User: The target is a pentatricopeptide repeat-containing protein from a flowering plant, possibly a single domain of it.

Target: MRDKDVSTWNSIIGGNALHGHVNESMDMFEKMLKGNVKPDEITFVAVLVACSHGGMVDRGHKYFNLMQQRYRIEPNIKHYGCMVDILSRAGLLKEAFEFIDTMKVEPNSVIWRTLLGACRIHGEIELAEYVNRELLKARNDASGDYVLLSNIYASVGEWLGSEKMRNLMDDTGVNKEAGRAVIDGSSKDLVQSCRQF

Starting minibinder: SPLSPEEKYEKGRKQLLKMARLALKFAKRYLKKLKKEANGEEDDEDEDDEYGEAYKAMAKIFKKHAANEKDQERLIELLEEDIEALEQ

A model of the two together, with the target as the first chain:
């Protein structure tokens, strides 16, 4: 049999997703479904990562539901993290927060940090403060480190308004090449993208 | 016209990336200071540059929350992880 196994499909789908090749990632997923290969939990992490990079909220919900309803795969912390990232990138911050409240597993600090970052990006100060308090409650992470990061970003943000600082910051530029190809043949390490879930 | 949610996120992502890169630069500068102090090289006084006030503000945060080499190295790792995630 010369057909690709699940691990190979997952590596292809995940690799395209991590490089921002969203349409290619989705095309490969569709080919996998048409073939003899049944998607697994890692497959759905990969397609949710692609949805996150592509801003595909409706498709993210579709695949999250498909995973559970058709393939009987229970969401793990990575699936939940990807959904929070999808909603957060789209600015649907209240929906992301409510989604966290419905999780069947305990949210980790990385999920809360994802929402916190999006709150800062979208300017949701009150929600950011609440999320920061939830970060302090997280036991399994260096929650003090995430509070420290929040203070650091706030301090740098105060200085970004000055004309002198804006001129100096121009040299840091926008990274136009997101060539983080952290893809190995192991389906276990396929996904690094949803803020390291 | 107002930005779409996707355009707003991308603009904010780029801004946050600039913030994280500057913070990383300052964190590495502060780590060098800590390593000099550990080696008994305390007489070097950092000259203010164009970043002087921003660095001083950040250094106060570092001194309060990540004052030793180990905690500062941990912070640098976290900033590098944020930058990697933000670069997509």
């Amino acid at each position: 049999m010369r057909d690709k196994d699940v691990s190979t499909w997952n590596s292809i789908i995940g690799g395209n997703a991590l490089h921002g090749h969203v349409n290619e990632s989705m095309d490969m997923f569709e080919k996998m479904l048409k073939g003899n290969v049944k998607p697994d939990e890692i497959t759905f992490v990969a397609v949710l990562v692609a949805c996150s990079h592509g801003g595909m909220v409706d498709r993210g919900h579709k695949y999250f539901n498909l995973m559970q309803q058709r393939y009987r795969i229970e969401p793990n912390i990575k699936h939940y993290g990807c959904m929070v990232d999808i909603l957060s990138r789209a600015g649907l911050l209240k929906e992301a927060f409510e989604f966290i409240d419905t999780m069947k597993v305990e949210p980790n600090s990385v999920i809360w940090r994802t929402l916190l970052g999006a709150c800062r990006i979208h300017g949701e100060i009150e929600l950011a403060e609440y999320v920061n308090r939830e970060l302090l409650k997280a036991r399994n992470d260096a929650s003090g480190d995430y509070v420290l990061l929040s203070n650091i970003y706030a301090s740098v943000g105060e200085w970004l308004g000055s004309e002198k600082m804006r001129n100096l910051m121009d040299d840091t530029g926008v990274n136009k090449e997101a060539g983080r190809a952290v893809i190995d043949g192991s389906s276990k390490d396929l996904v690094q993208s949803c803020r390291q879930f | 016209s107002p930005l779409s949610p996707e355009e707003k996120y991308e603009k904010g992502r780029k801004q946050l990336l600039k913030m994280a890169r500057l913070a990383l630069k300052f964190a590495k500068r502060y780590l060098k200071k800590l390593k000099k102090e550990a080696n008994g090289e305390e007489d070097d006084e950092d000259e203010d540059d164009e970043y002087g006030e921003a660095y001083k503000a950040m250094a106060k945060i570092f001194k309060k929350h990540a004052a030793n080499e180990k905690d500062q190295e941990r912070l640098i790792e976290l900033l590098e992880e944020d930058i990697e995630a933000l670069e997509q």

How does this design sit on the target?

Reply: Every structure and effect described here comes from a computed prediction of the interface, not a measurement. The binder uses three helices. The first runs from target Arg89 and Ile121 to Tyr153 and Val156. The second covers target Leu148, Ile152 and Trp159, and the third meets target Asp145, Leu149 and Tyr153.

User: What does D82W+E84W do? Binder Asp82 hydrogen-bonds to target Tyr153, while binder Glu84 has no steady partner.

Reply: The predicted effect is negative, with no reliable pose. Losing the hydrogen bond or adding two bulky rings could be responsible.

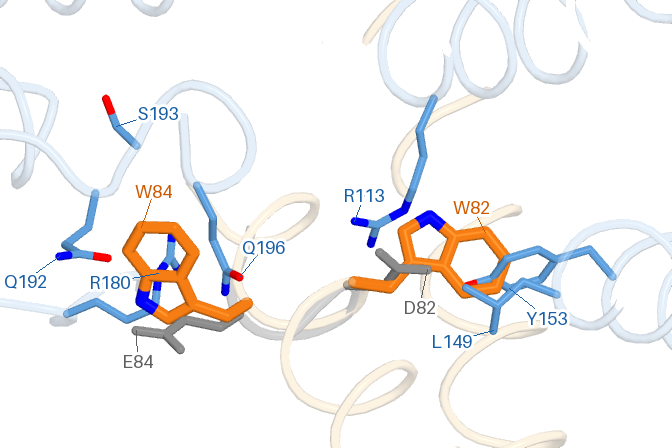
D82W+E84W is overlaid near target Arg113, Leu149 and Tyr153, with old side chains gray, new ones orange and target residues blue. These views use one predicted model apiece and draw its polar contacts as dashes; the description keeps to bonds found in a majority of the models.

User: And H65I+D82Q? Besides Asp82, this changes binder His65, which rests against target Leu148.

Reply: This is also negative, and the binder's placement is uncertain. Glutamine can still hydrogen-bond, so aspartate's charge or shorter reach may matter, though the loss of His65 could too.

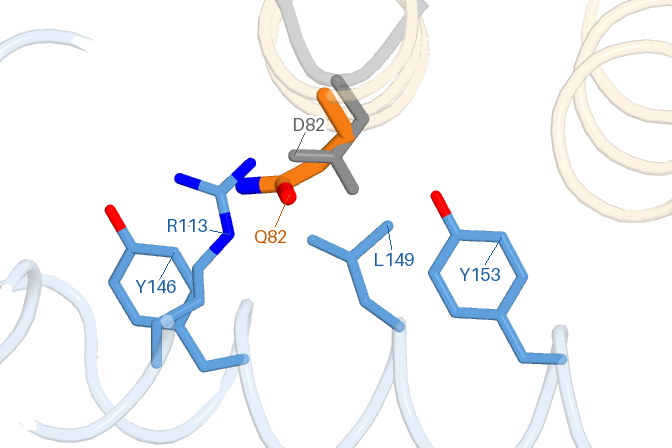
D82Q is overlaid beside target Arg113, Leu149 and Tyr153.

User: What about Y9R+M58L? Binder Tyr9 lies against target Arg89 and Ile121, and binder Met58 against target Ile152 and Val156.

Reply: The prediction is negative, so the starting design remains the current lead. No dependable pose emerges, but the new arginine might be repelled by target Arg89.

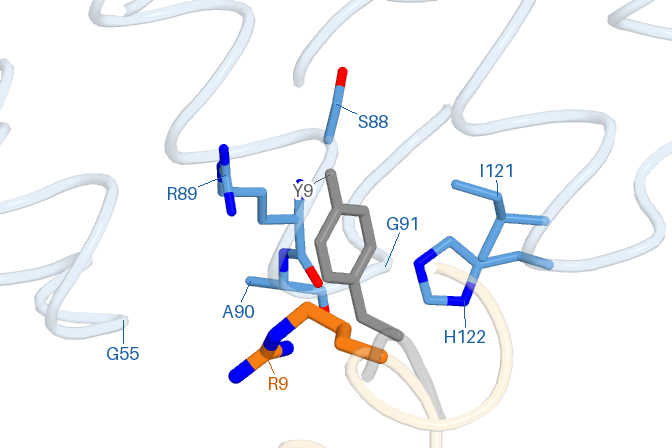
Y9R is superimposed near target Arg89, Ile121 and His122.

User: What does L78N do? Binder Leu78, in the third helix, touches target Asp145 and Leu149.

Reply: The predicted effect is large and positive, making this variant the current lead. The pose shifts, and binder Asn78 hydrogen-bonds to target Arg113 and Arg139. Binder Glu81 gains salt bridges to both arginines, and binder Tyr9 reaches target Ala118. A small polar amide probably suits this charged patch better than a hydrophobic leucine.

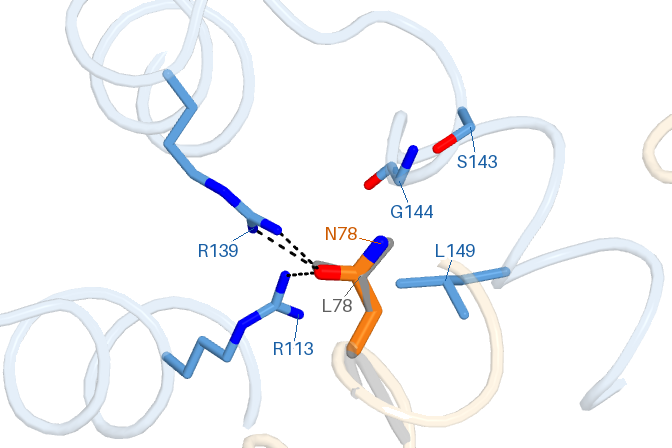
L78N is shown with target Arg113, Arg139 and Leu149.

User: How about Y9M+L22I? Binder Tyr9 now touches target Arg89, Ala118 and Ile121, and binder Leu22 meets target Val156 and Trp159.

Reply: It comes out strongly negative, without a trustworthy pose. Flexible methionine may be a poor replacement for a flat ring, although this pair cannot separate the two substitutions.

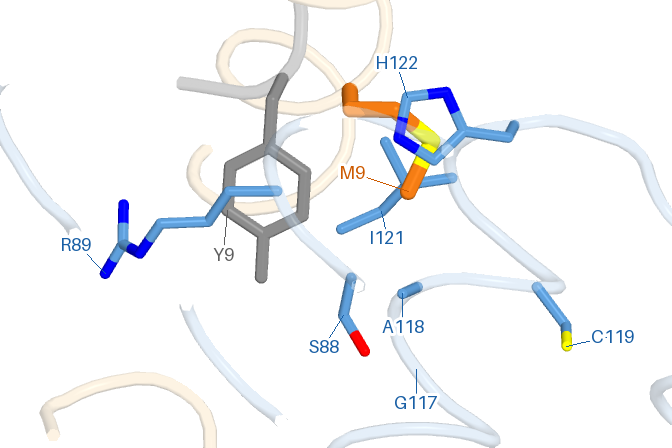
Y9M is overlaid among target Arg89, Ala118 and Ile121.

User: And R74K+E87K? Binder Arg74 forms a salt bridge with target Asp141, while binder Glu87 has no consistent contact.

Reply: A large negative effect is predicted, and the placement is unclear. Lysine keeps arginine's charge but may miss its hydrogen-bonding geometry. The charge reversal at 87 might also be unfavorable near an arginine-rich surface.

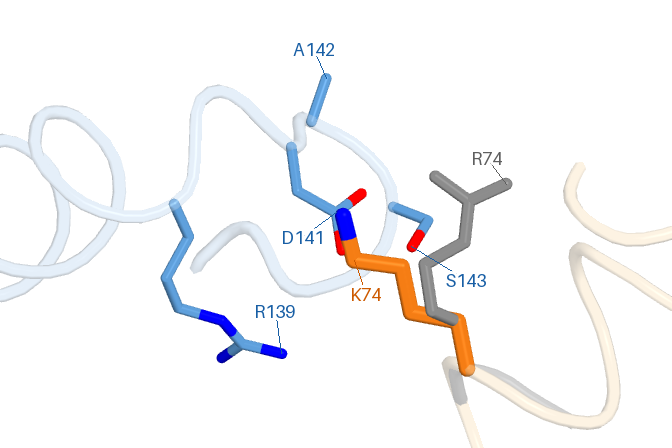
R74K is superimposed near target Arg139 and Asp141.

User: What happens with R13E+E84Y? Binder Arg13 sits near the like-charged target Arg89, and binder Glu84 grazes target Val110, Arg195 and Gln196.

Reply: The predicted effect is negative. Neither new residue finds a steady partner, and binder Asn78 and Glu81 lose their bonds to target Arg139. Those losses may outweigh any relief from repulsion.

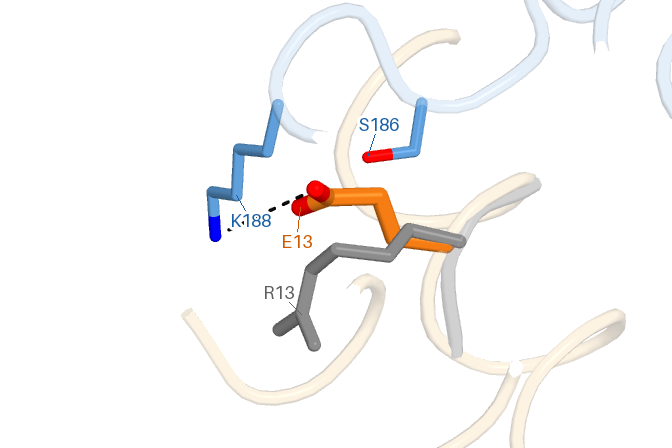
R13E appears with target Ser186 and Lys188.

User: What of Y9P+E81H? This replaces the binder's ring against target Ile121 and its glutamate bridging target Arg113 and Arg139.

Reply: The result is strongly negative, leaving no clear pose. Proline tends to disrupt helices and histidine lacks the negative charge, so either could be responsible.

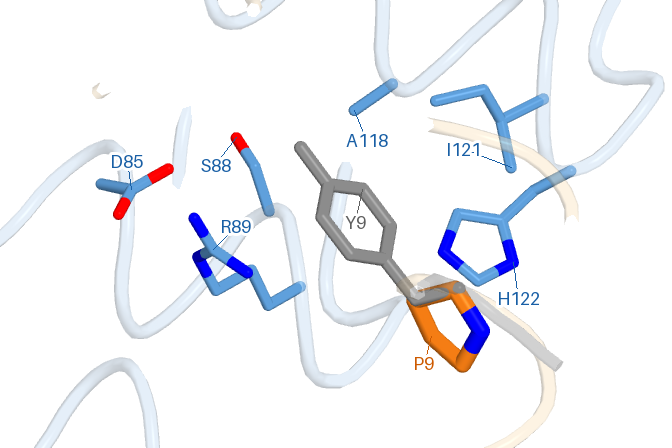
Y9P is overlaid beside target Arg89, Ala118 and Ile121.

User: And K18Q+R21H? Binder Lys18 leans on target Leu160, while binder Arg21 makes no regular contact.

Reply: Its predicted effect is large and negative. The binder cannot be placed reliably, and these sparse contacts don't explain why.

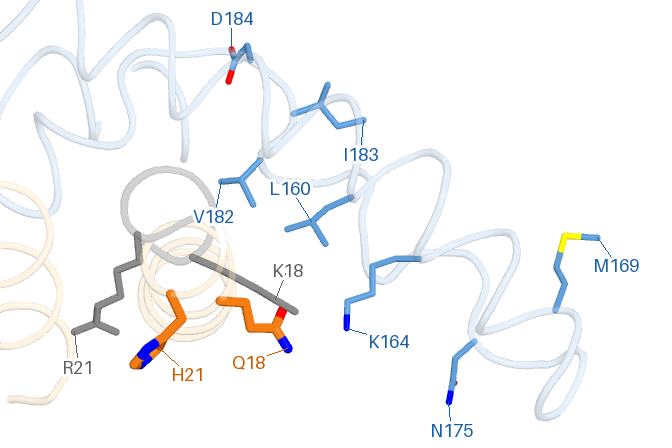
K18Q+R21H is shown with target Leu160, Lys164 and Asp184.

User: How does M58I+D82Q fare? Binder Met58 touches target Ile152 and Val156. In the current lead, binder Asp82 forms salt bridges with target Arg113 and Arg120, besides its hydrogen bond to Tyr153.

Reply: The prediction is strongly negative, with no settled arrangement. Neutral glutamine cannot form those salt bridges, a plausible cause, although Asp82 is never changed alone.

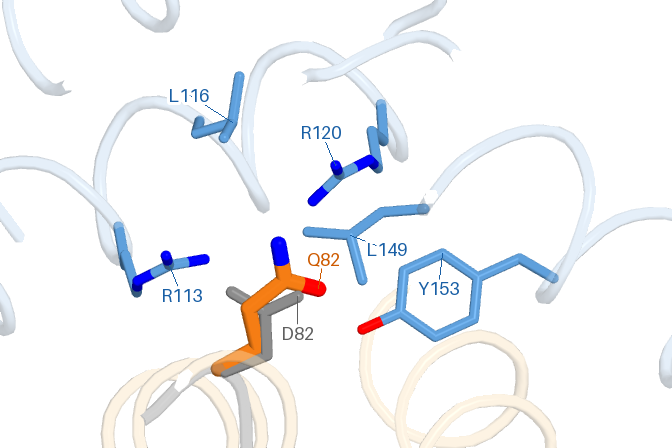
D82Q is superimposed among target Arg113, Arg120 and Tyr153.

User: What about L75Y+N78E? Binder Leu75 contacts target Leu148 and Ile152, and binder Asn78 hydrogen-bonds to target Arg113 and Arg139.

Reply: This has a large negative effect and gives no reliable pose. Glutamate's charge should suit arginines, so its extra length may be the problem, or tyrosine may crowd the hydrophobic patch.

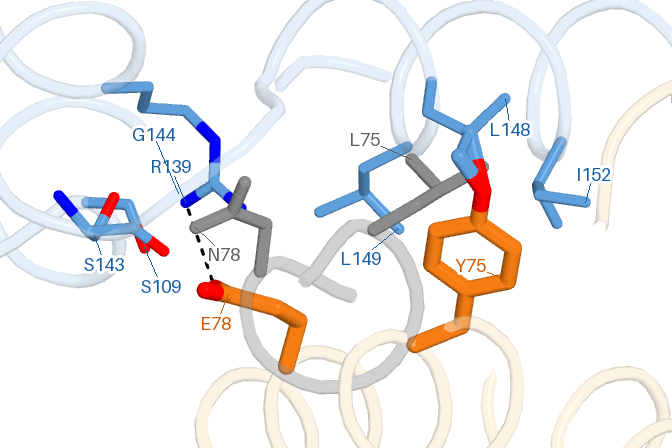
L75Y+N78E appears with target Arg139, Leu148 and Ile152.

User: And L79K? Binder Leu79 sits against target Leu149 and Tyr153.

Reply: The predicted effect is strongly negative. The pose is uncertain, but burying a charge against those side chains is probably costly.

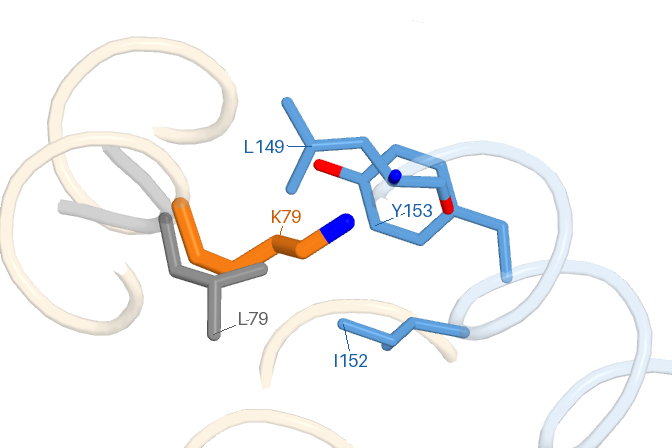
L79K is overlaid near target Leu149, Ile152 and Tyr153.

User: What does A54L+A57R do? In the second helix, binder Ala54 touches target Trp159, and binder Ala57 just brushes target Ser155.

Reply: The predicted effect is positive, and both substitutions join the current lead. Binder Leu54 contacts target Val156 and Trp159, and binder Arg57 lies against that tryptophan. Covering the ring more fully may outweigh two lost contacts: binder Phe62 with target Ile152, and binder Glu81 with target Arg139.

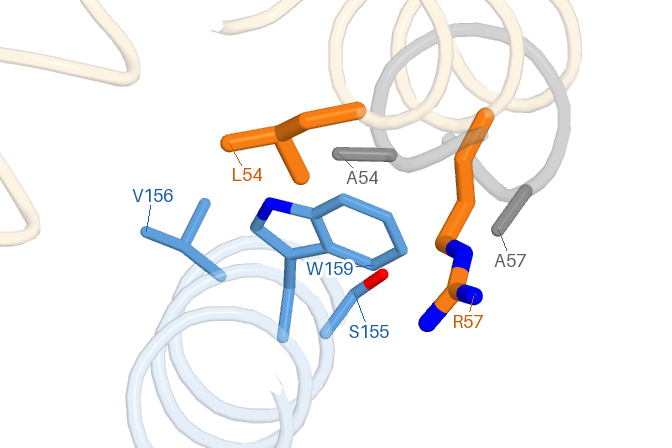
A54L+A57R is shown with target Ser155, Val156 and Trp159.

User: How about L22I+L54G? Both binder leucines touch target Val156, and Leu54 also meets target Trp159.

Reply: It comes out positive and becomes the current lead. Binder Ile22 contacts target Val156 and Leu160, while binder Gly54 only skims target Trp159. Binder Leu75 loses target Leu148, and binder Ala85 loses target Thr114. The added Leu160 contact may help, and a large side chain at 54 seems unnecessary. That hints, without isolating either, that Arg57 drives the previous gain and Y9M the loss in Y9M+L22I.

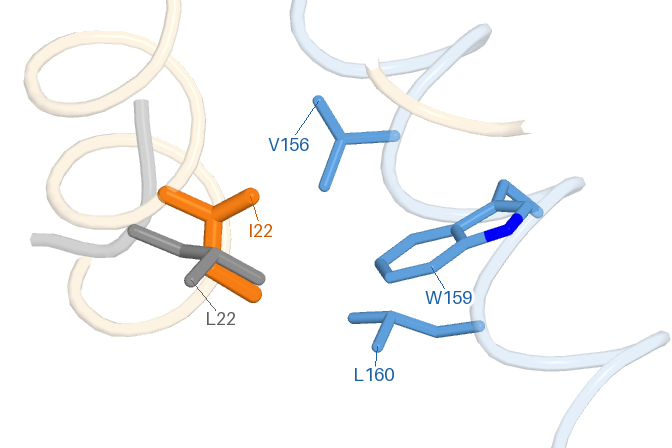
L22I appears beside target Val156, Trp159 and Leu160.

User: And P5L+L16K? Binder Pro5 touches target Ala90, and binder Leu16 nestles among target Ile121, Tyr153 and Leu190.

Reply: A strongly negative effect is predicted, with no dependable pose. Lysine probably fits this hydrophobic pocket poorly, though replacing the proline may contribute.

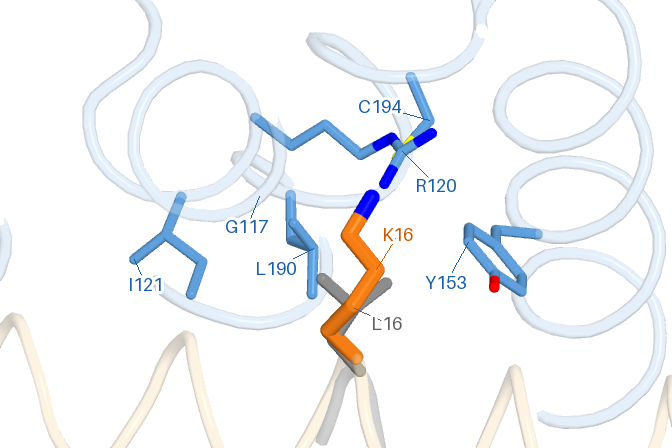
L16K is overlaid among target Ile121, Tyr153 and Leu190.

User: Which design is best overall?

Reply: It is the one carrying L22I+A54G+A57R+L78N. Its predicted effect relative to the start is large and positive, and its interface is modelled with confidence. Binder Asn78 now hydrogen-bonds to target Arg113 and Asp145.

Final design: SPLSPEEKYEKGRKQLLKMARIALKFAKRYLKKLKKEANGEEDDEDEDDEYGEGYKRMAKIFKKHAANEKDQERLIENLEEDIEALEQ

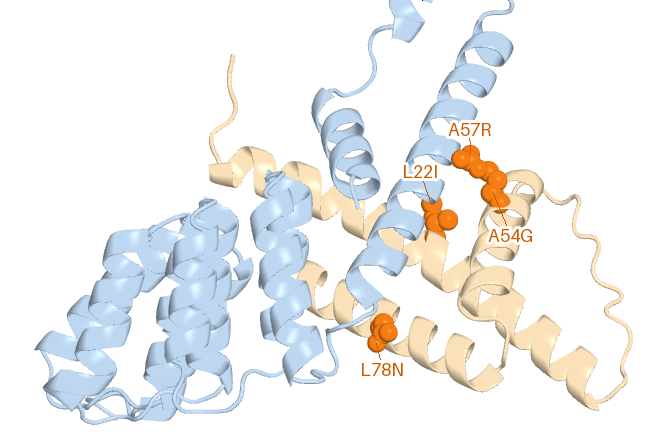
The final complex shows the target in pale blue and the binder in pale orange, with side chains that differ from the start as orange spheres.

User: What does this target want from a binder?

Reply: The predictions favor polar partners around target Arg113 and Arg120: a short amide at binder position 78, the best-isolated gain, with acids at 81 and 82. Beside them, they favor hydrophobic side chains at binder 16 and 79 against target Tyr153. The best design also puts binder Tyr9 against target Ile121, binder Met58 and Leu75 against target Ile152, binder Ile22 against target Val156 and Leu160, and binder Arg57 on target Trp159.

They disfavor lysine in the hydrophobic contacts, removing the acids at 81 and 82, and replacing the ring at 9. Apart from L78N and L79K, these lessons rest on paired substitutions, so the role of each position is an inference.